The target is a peptidoglycan binding-like domain-containing protein from Micromonosporaceae.

Target sequence: MFRRLLRLGLTALLTVTTVGGAVAISSPAQAALPHCNGAGVYTSTWSGARGATAWIPAYVSSTINFNCLLIRGDHSSGVGELQRTLTGIYSRYLGPNGVDNDFGGYTQSALRSVQADIGISADGEYGPQTRDNLCWRWTGSDNSCIWLNNNH

Starting binder sequence: SEEKRLLKEIEKILREAIKKVRKAKKEGKDARAKFIKIITRLVGKFKKKFPALRDELKEFFQKVAASGKSGEEQLEAFEKKLEELLEEAEELRQ

In silico complex, binder last:
């Protein structure tokens, strides 16, 4: 009985539901973030997918920073990696140019559609909330995807 | 009680997911793509309110993705997993 409640998450959810997740994804912190200028490699620690990789939009400087934004008008390889997941995993149409590294109207519409389907704010703008809720294309394959591990 | 209300919500979400999986199995086409679509949406529905169940489904997906199963075998395994979770929720609500 107790292990079943833990497995379904009812006990943990009932004790923690009002605190953690909603605060961690507040809009003001998003608005202060840099725009992604490229991409970095995430390596999965999920059981069954340990060592699998995905390219994630990033602000690349002396370090790789995945806390970054993409909005309409942005151009980078980070936009390209977002586009690859939107079309490869989520089967969204990206317009006649496909994956073109340009965050245009087709990419905005595709992103908004996926955000609605996965149950987050469907604003058509990429940030940490979207990053954490997308299943990212497994490198070189449209046959599987990985979520970022947010055990932290 | 609040616990029973939450279990009823989980059961509703799981029944809807099972219905979609069964429809995808009947259609027979694009089984892997349909599996990915259904489970990623289901994970989204559990995201904030039921984080342990969300993570269990993510882990299930990662294991099935690594297993070498065909898309049809993935849908079969997914249906079985969902039925187990539904039965568990119904049992706990009693």

All structures and binding effects described here are computed predictions, not measurements.

## Step 1: R32Q + Q62D

R32Q + Q62D is predicted to diminish binding sharply, so the starting design remains the running best. There, binder Arg32 rests against target Asn143, while binder Gln62 touches target Trp46, Ala49 and Ile146 and hydrogen-bonds to the Cys145 backbone. The variant cannot be placed reliably on the target. A shorter, charged aspartate may suit this largely nonpolar site poorly, but either edit could be responsible.

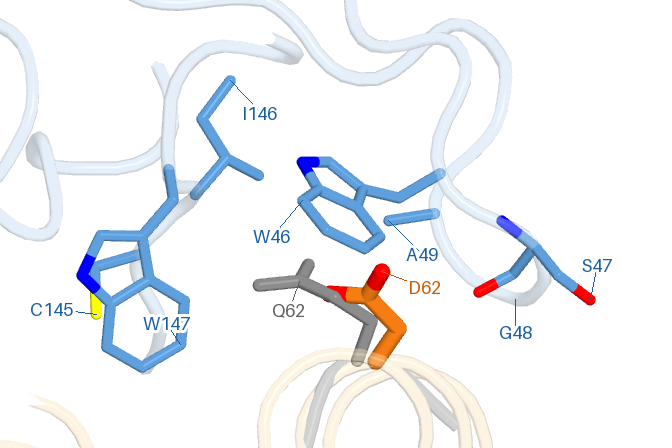
Q62D overlaid on the earlier design's pose near target Trp46, Cys145 and Ile146, with the old side chain gray, the new one orange and target residues blue. Only one of the repeated predictions is pictured each time, with dashes for its possible hydrogen bonds; the text follows the consensus of the predictions, so the two can differ.

## Step 2: T40L + A52G + E91D

T40L + A52G + E91D is predicted to be neutral and is not kept. In binder helix 2, Leu40 extends threonine's contact with target Trp147 to Tyr90, Cys135 and Cys145. Binder Gly52, like the alanine, only grazes the target, while Asp91 and Glu88 gain salt bridges to target Arg4. The added contacts bring no net benefit.

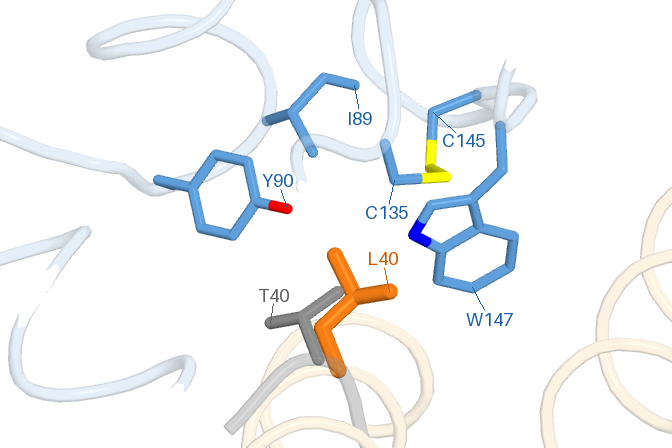
T40L beside target Tyr90, Cys135, Cys145 and Trp147.

## Step 3: R32Q + Q62D + A66K

R32Q + Q62D + A66K is predicted to be strongly deleterious and is discarded. In the running best, binder Ala66 on helix 3 just brushes target Gly48. Lysine there does not rescue the pair from step 1, and the binding mode is again uncertain.

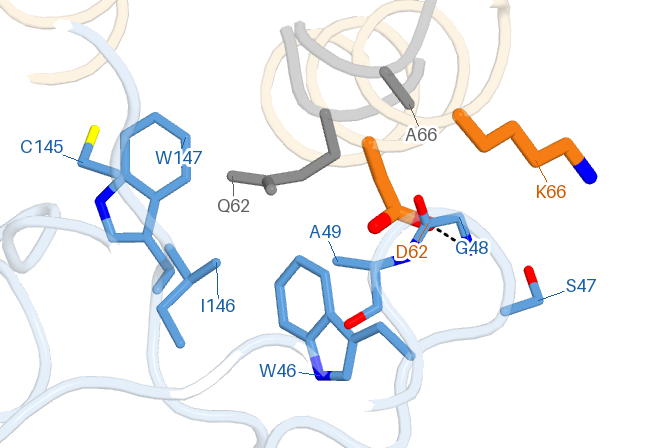
Q62D and A66K near target Trp46, Gly48, Ala49 and Ile146.

## Step 4: K48H + A52V + E59Y

K48H + A52V + E59Y is predicted to diminish binding, leaving the running best unchanged. Binder loop residue 48 loses its faint contact with target Leu13. On binder helix 3, Val52 and Tyr59 turn marginal contacts into packing against target Gly9 and Trp46, respectively. These changes do not readily explain the decline.

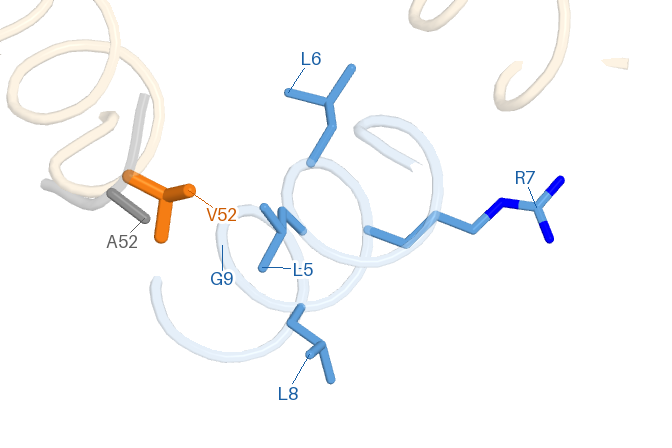
A52V alongside target Leu6, Leu8 and Gly9.

## Step 5: F50W + Q62N

F50W + Q62N is predicted to diminish binding greatly and is dropped. Before the edits, binder loop residue Phe50 lies against target Leu10 and Leu13; afterward, no dependable pose emerges. Tryptophan may be too bulky there, or asparagine, like aspartate, may be too short to replace binder Gln62.

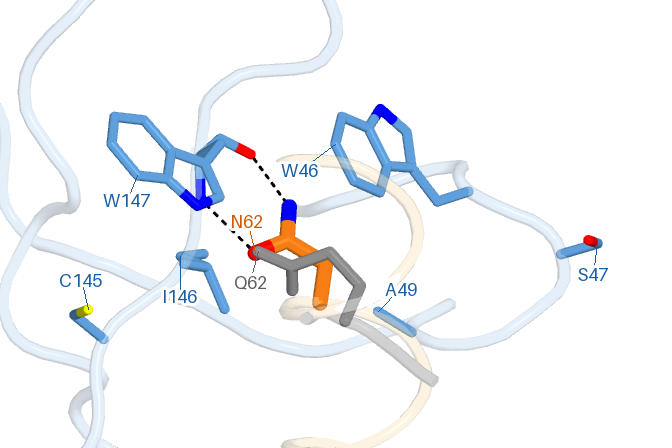
Q62N among target Trp46, Ala49, Cys145 and Ile146.

## Step 6: I36M + Q62H + L92E

I36M + Q62H + L92E is predicted to boost binding and becomes the running best. In a shifted pose, binder His62 retains glutamine's packing partners, adds target Gly48 and Trp147, and hydrogen-bonds to the backbone of Trp147 instead of Cys145. Its ring plausibly offers more packing surface while remaining polar.

Binder Met36 settles against target Ile89 and Cys145, whereas isoleucine made only glancing contacts. Binder Glu92, replacing an unengaged leucine, forms a salt bridge with target Arg3, and binder Glu59 gains hydrogen bonds to target Ser47. No one edit can be credited.

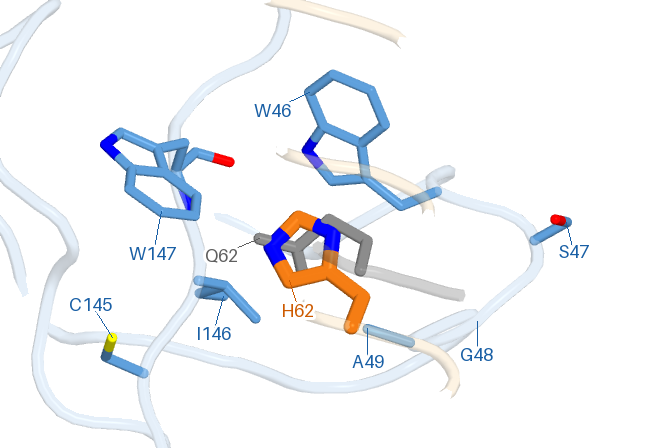
Q62H with target Trp46, Gly48, Ala49, Ile146 and Trp147.

## Step 7: I10L + D55K + E92D

I10L + D55K + E92D is predicted to leave binding about the same, so the running best stands. Binder residue 10 loses its packing with target Phe2, and binder Lys55 only skims target Trp46 and Asn150, giving up aspartate's hydrogen bond to the latter. Binder Asp92 trades the salt bridge to target Arg3 for hydrogen bonds to the target backbone at Leu5 and Leu6. The pose moves, and gains and losses may cancel.

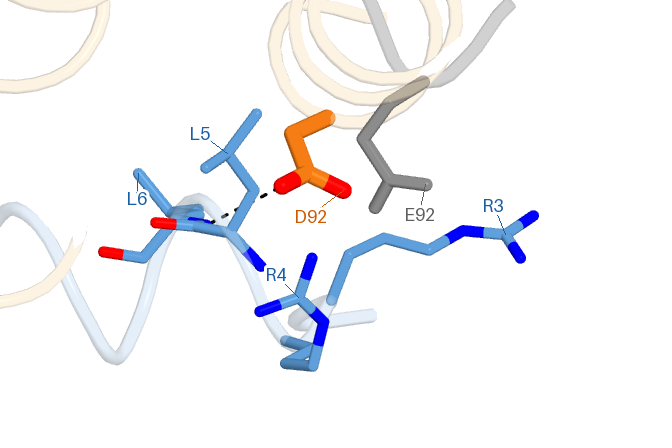
E92D next to target Arg3, Leu5 and Leu6.

## Step 8: L7F + A66F

L7F + A66F is predicted to be beneficial, and both edits carry forward. Where alanine hardly reached the target, binder Phe66 meets target Ala49, Ala52, Trp138, Ser144 and Ile146. On binder helix 1, Phe7 contacts target Leu5 instead of Phe2 and Leu6 as the pose shifts. Covering the mostly nonpolar patch around target Trp138 seems the likelier source of the gain, though neither edit is tested alone.

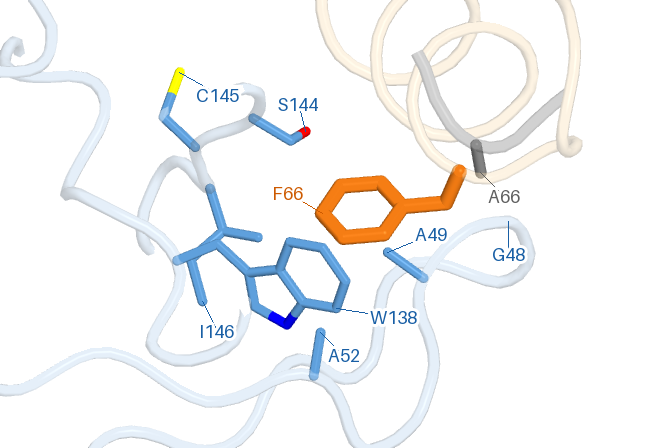
A66F amid target Ala49, Ala52, Trp138, Ser144 and Ile146.

## Step 9: M36Y + T40N + F66K

M36Y + T40N + F66K is predicted to be highly deleterious and is rejected. In the running best, binder Met36 touches target Ile89 and Asn143 through Cys145, binder Thr40 touches target Trp147, and binder Phe66 covers the nonpolar patch. The variant has no trustworthy pose. Placing a charge on that patch is a plausible cause, but the other edits may contribute.

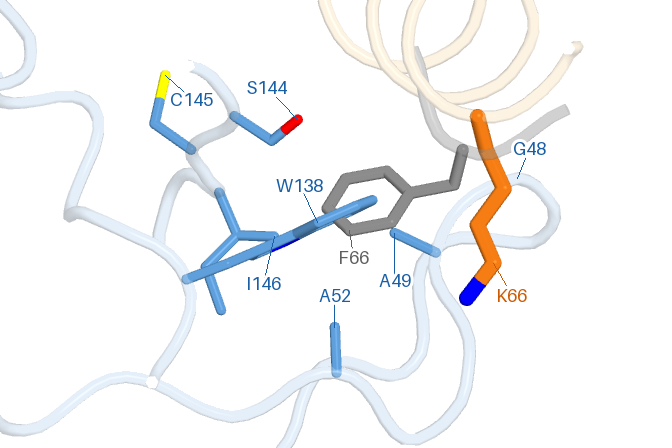
F66K facing target Ala49, Trp138 and Ile146.

## Step 10: K47T

K47T alone is predicted to boost binding and joins the running best. Lys47, in binder helix 2, lay against target Ile120; threonine only brushes target Ile118, Ile120 and Asn133. The contacts do not explain the gain, although removing a long, charged side chain from beside the isoleucines might help.

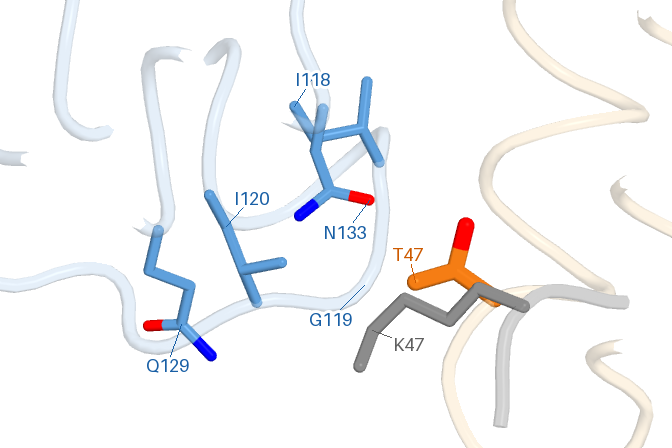
K47T near target Ile118, Ile120 and Asn133.

## Step 11: L85F

The predicted effect of L85F is neutral, and leucine stays. This position on binder helix 4 swaps a glancing contact with target Arg4 for one with Phe2. Elsewhere, binder Arg32 gains a hydrogen bond to the target Asn143 backbone, while binder Leu6 loses its packing with target Leu13. Position 85 appears too peripheral for a ring to matter.

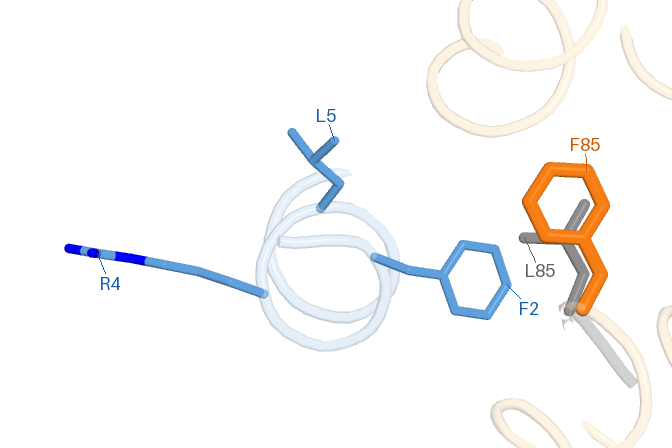
L85F with target Phe2, Arg4 and Leu5.

## Step 12: E56Q + E92Y

E56Q + E92Y is predicted to be deleterious and is set aside. Binder Glu56, on helix 3, had a salt bridge to target Arg4, while binder Glu92 by now only grazed target Leu5. Neither replacement holds a steady contact. Removing both acids may weaken attraction to the target's arginine-rich N-terminus.

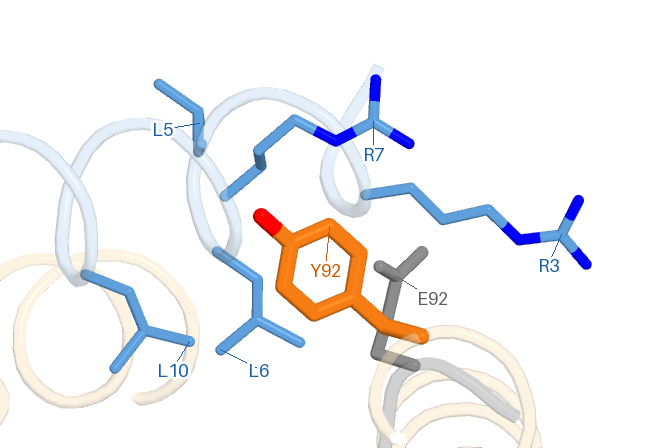
E92Y near target Arg3, Leu5 and Arg7.

## Step 13: K81E

K81E is predicted to diminish binding severely, so lysine is retained. Neither side chain at this site on binder helix 4 steadily contacts the target. Yet the pose shifts: binder Leu53, Phe61 and Phe66 lose packing with target Leu8, Cys145 and Ala49, respectively, while contacts form along target Leu10, Leu13 and Leu14. The effect seems indirect, and its cause is unclear.

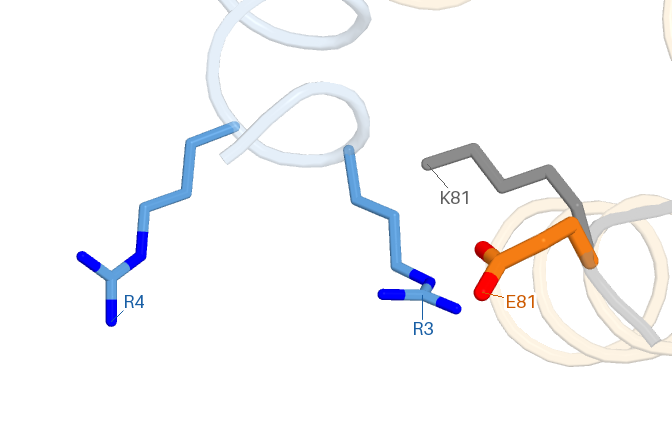
K81E shown with target Arg3 and Arg4.

## Step 14: E56R

E56R is predicted to make little difference to binding and is not adopted. The salt bridge to target Arg4 disappears, while binder Phe7 and Phe50 gain packing against target Leu10, perhaps compensating. The bridge therefore looks dispensable, and its loss alone may not explain step 12.

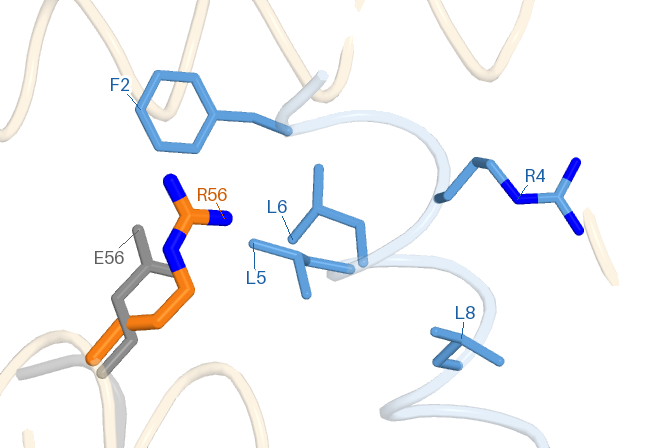
E56R near target Arg4, Leu6 and Leu8.

## Step 15: T40L + F61Y

T40L + F61Y is predicted to be beneficial and becomes the running best. Binder Leu40 again reaches beyond target Trp147 to Tyr90, Cys135 and Cys145. On binder helix 3, Tyr61 preserves phenylalanine's packing with target Cys135, Cys145 and Trp147 and adds a hydrogen bond to the Cys145 backbone. Since T40L belonged to a neutral combination in step 2, the new hydroxyl may matter, but the differing backgrounds prevent a firm assignment.

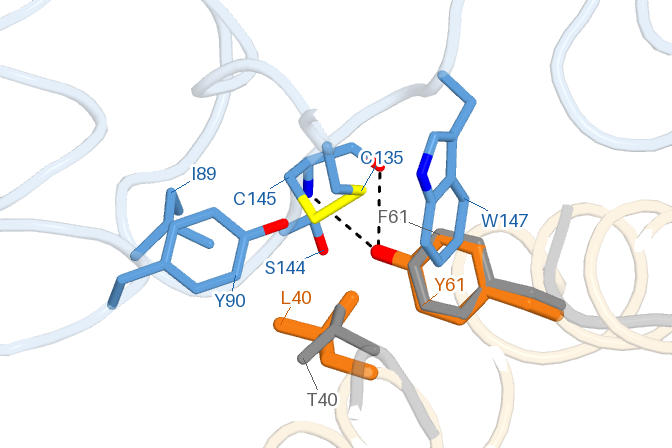
F61Y and T40L beside target Tyr90, Cys135, Cys145 and Trp147.

## The resulting design

The best design overall carries L7F + I36M + T40L + K47T + F61Y + Q62H + A66F + L92E. Together these edits are predicted to boost binding greatly over the start, with a confidently modelled interface.

Final binder sequence: SEEKRLFKEIEKILREAIKKVRKAKKEGKDARAKFMKIILRLVGKFTKKFPALRDELKEFYHKVAFSGKSGEEQLEAFEKKLEELLEEAEEERQ

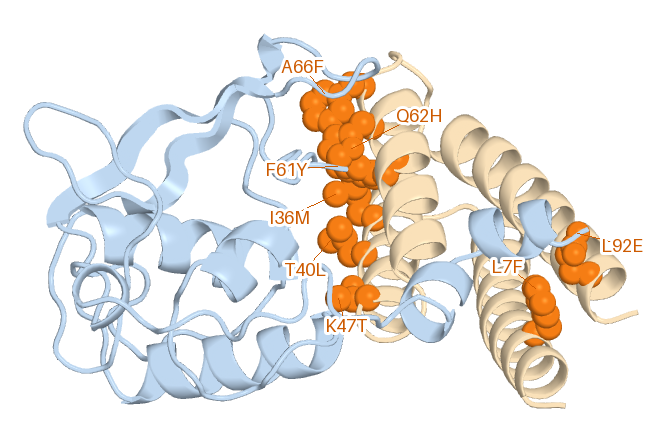
The whole final complex, with the target pale blue, the binder pale orange and side chains that differ from the start as orange spheres.

## What this target wants

The predictions favor hydrophobic and aromatic packing around target Cys145, Ile146 and Trp147, supported by hydrogen bonds to that backbone. On the binder, this means leucine at 40, rings able to hydrogen-bond at 61 and 62 (tyrosine and histidine), and phenylalanine at 66, reaching target Ala49 and Trp138. Methionine at 36 borders this site. All arrived in combinations, so their individual contributions are inferred.

Threonine is favored over lysine at binder position 47, the only gain traced to a single edit. Binder Leu6, Phe7, Phe50 and Leu53 supply a nonpolar surface for the target's N-terminal leucines. Binder Glu56, Glu88 and Glu92 pair with target Arg4 or Arg7, though such pairings vary between models and seem less dependable.

The predictions disfavor combinations that put aspartate or asparagine at binder position 62, place lysine at 66, or remove the acids at 56 and 92 together. They also disfavor glutamate at 81, even though it makes no steady contact with the target.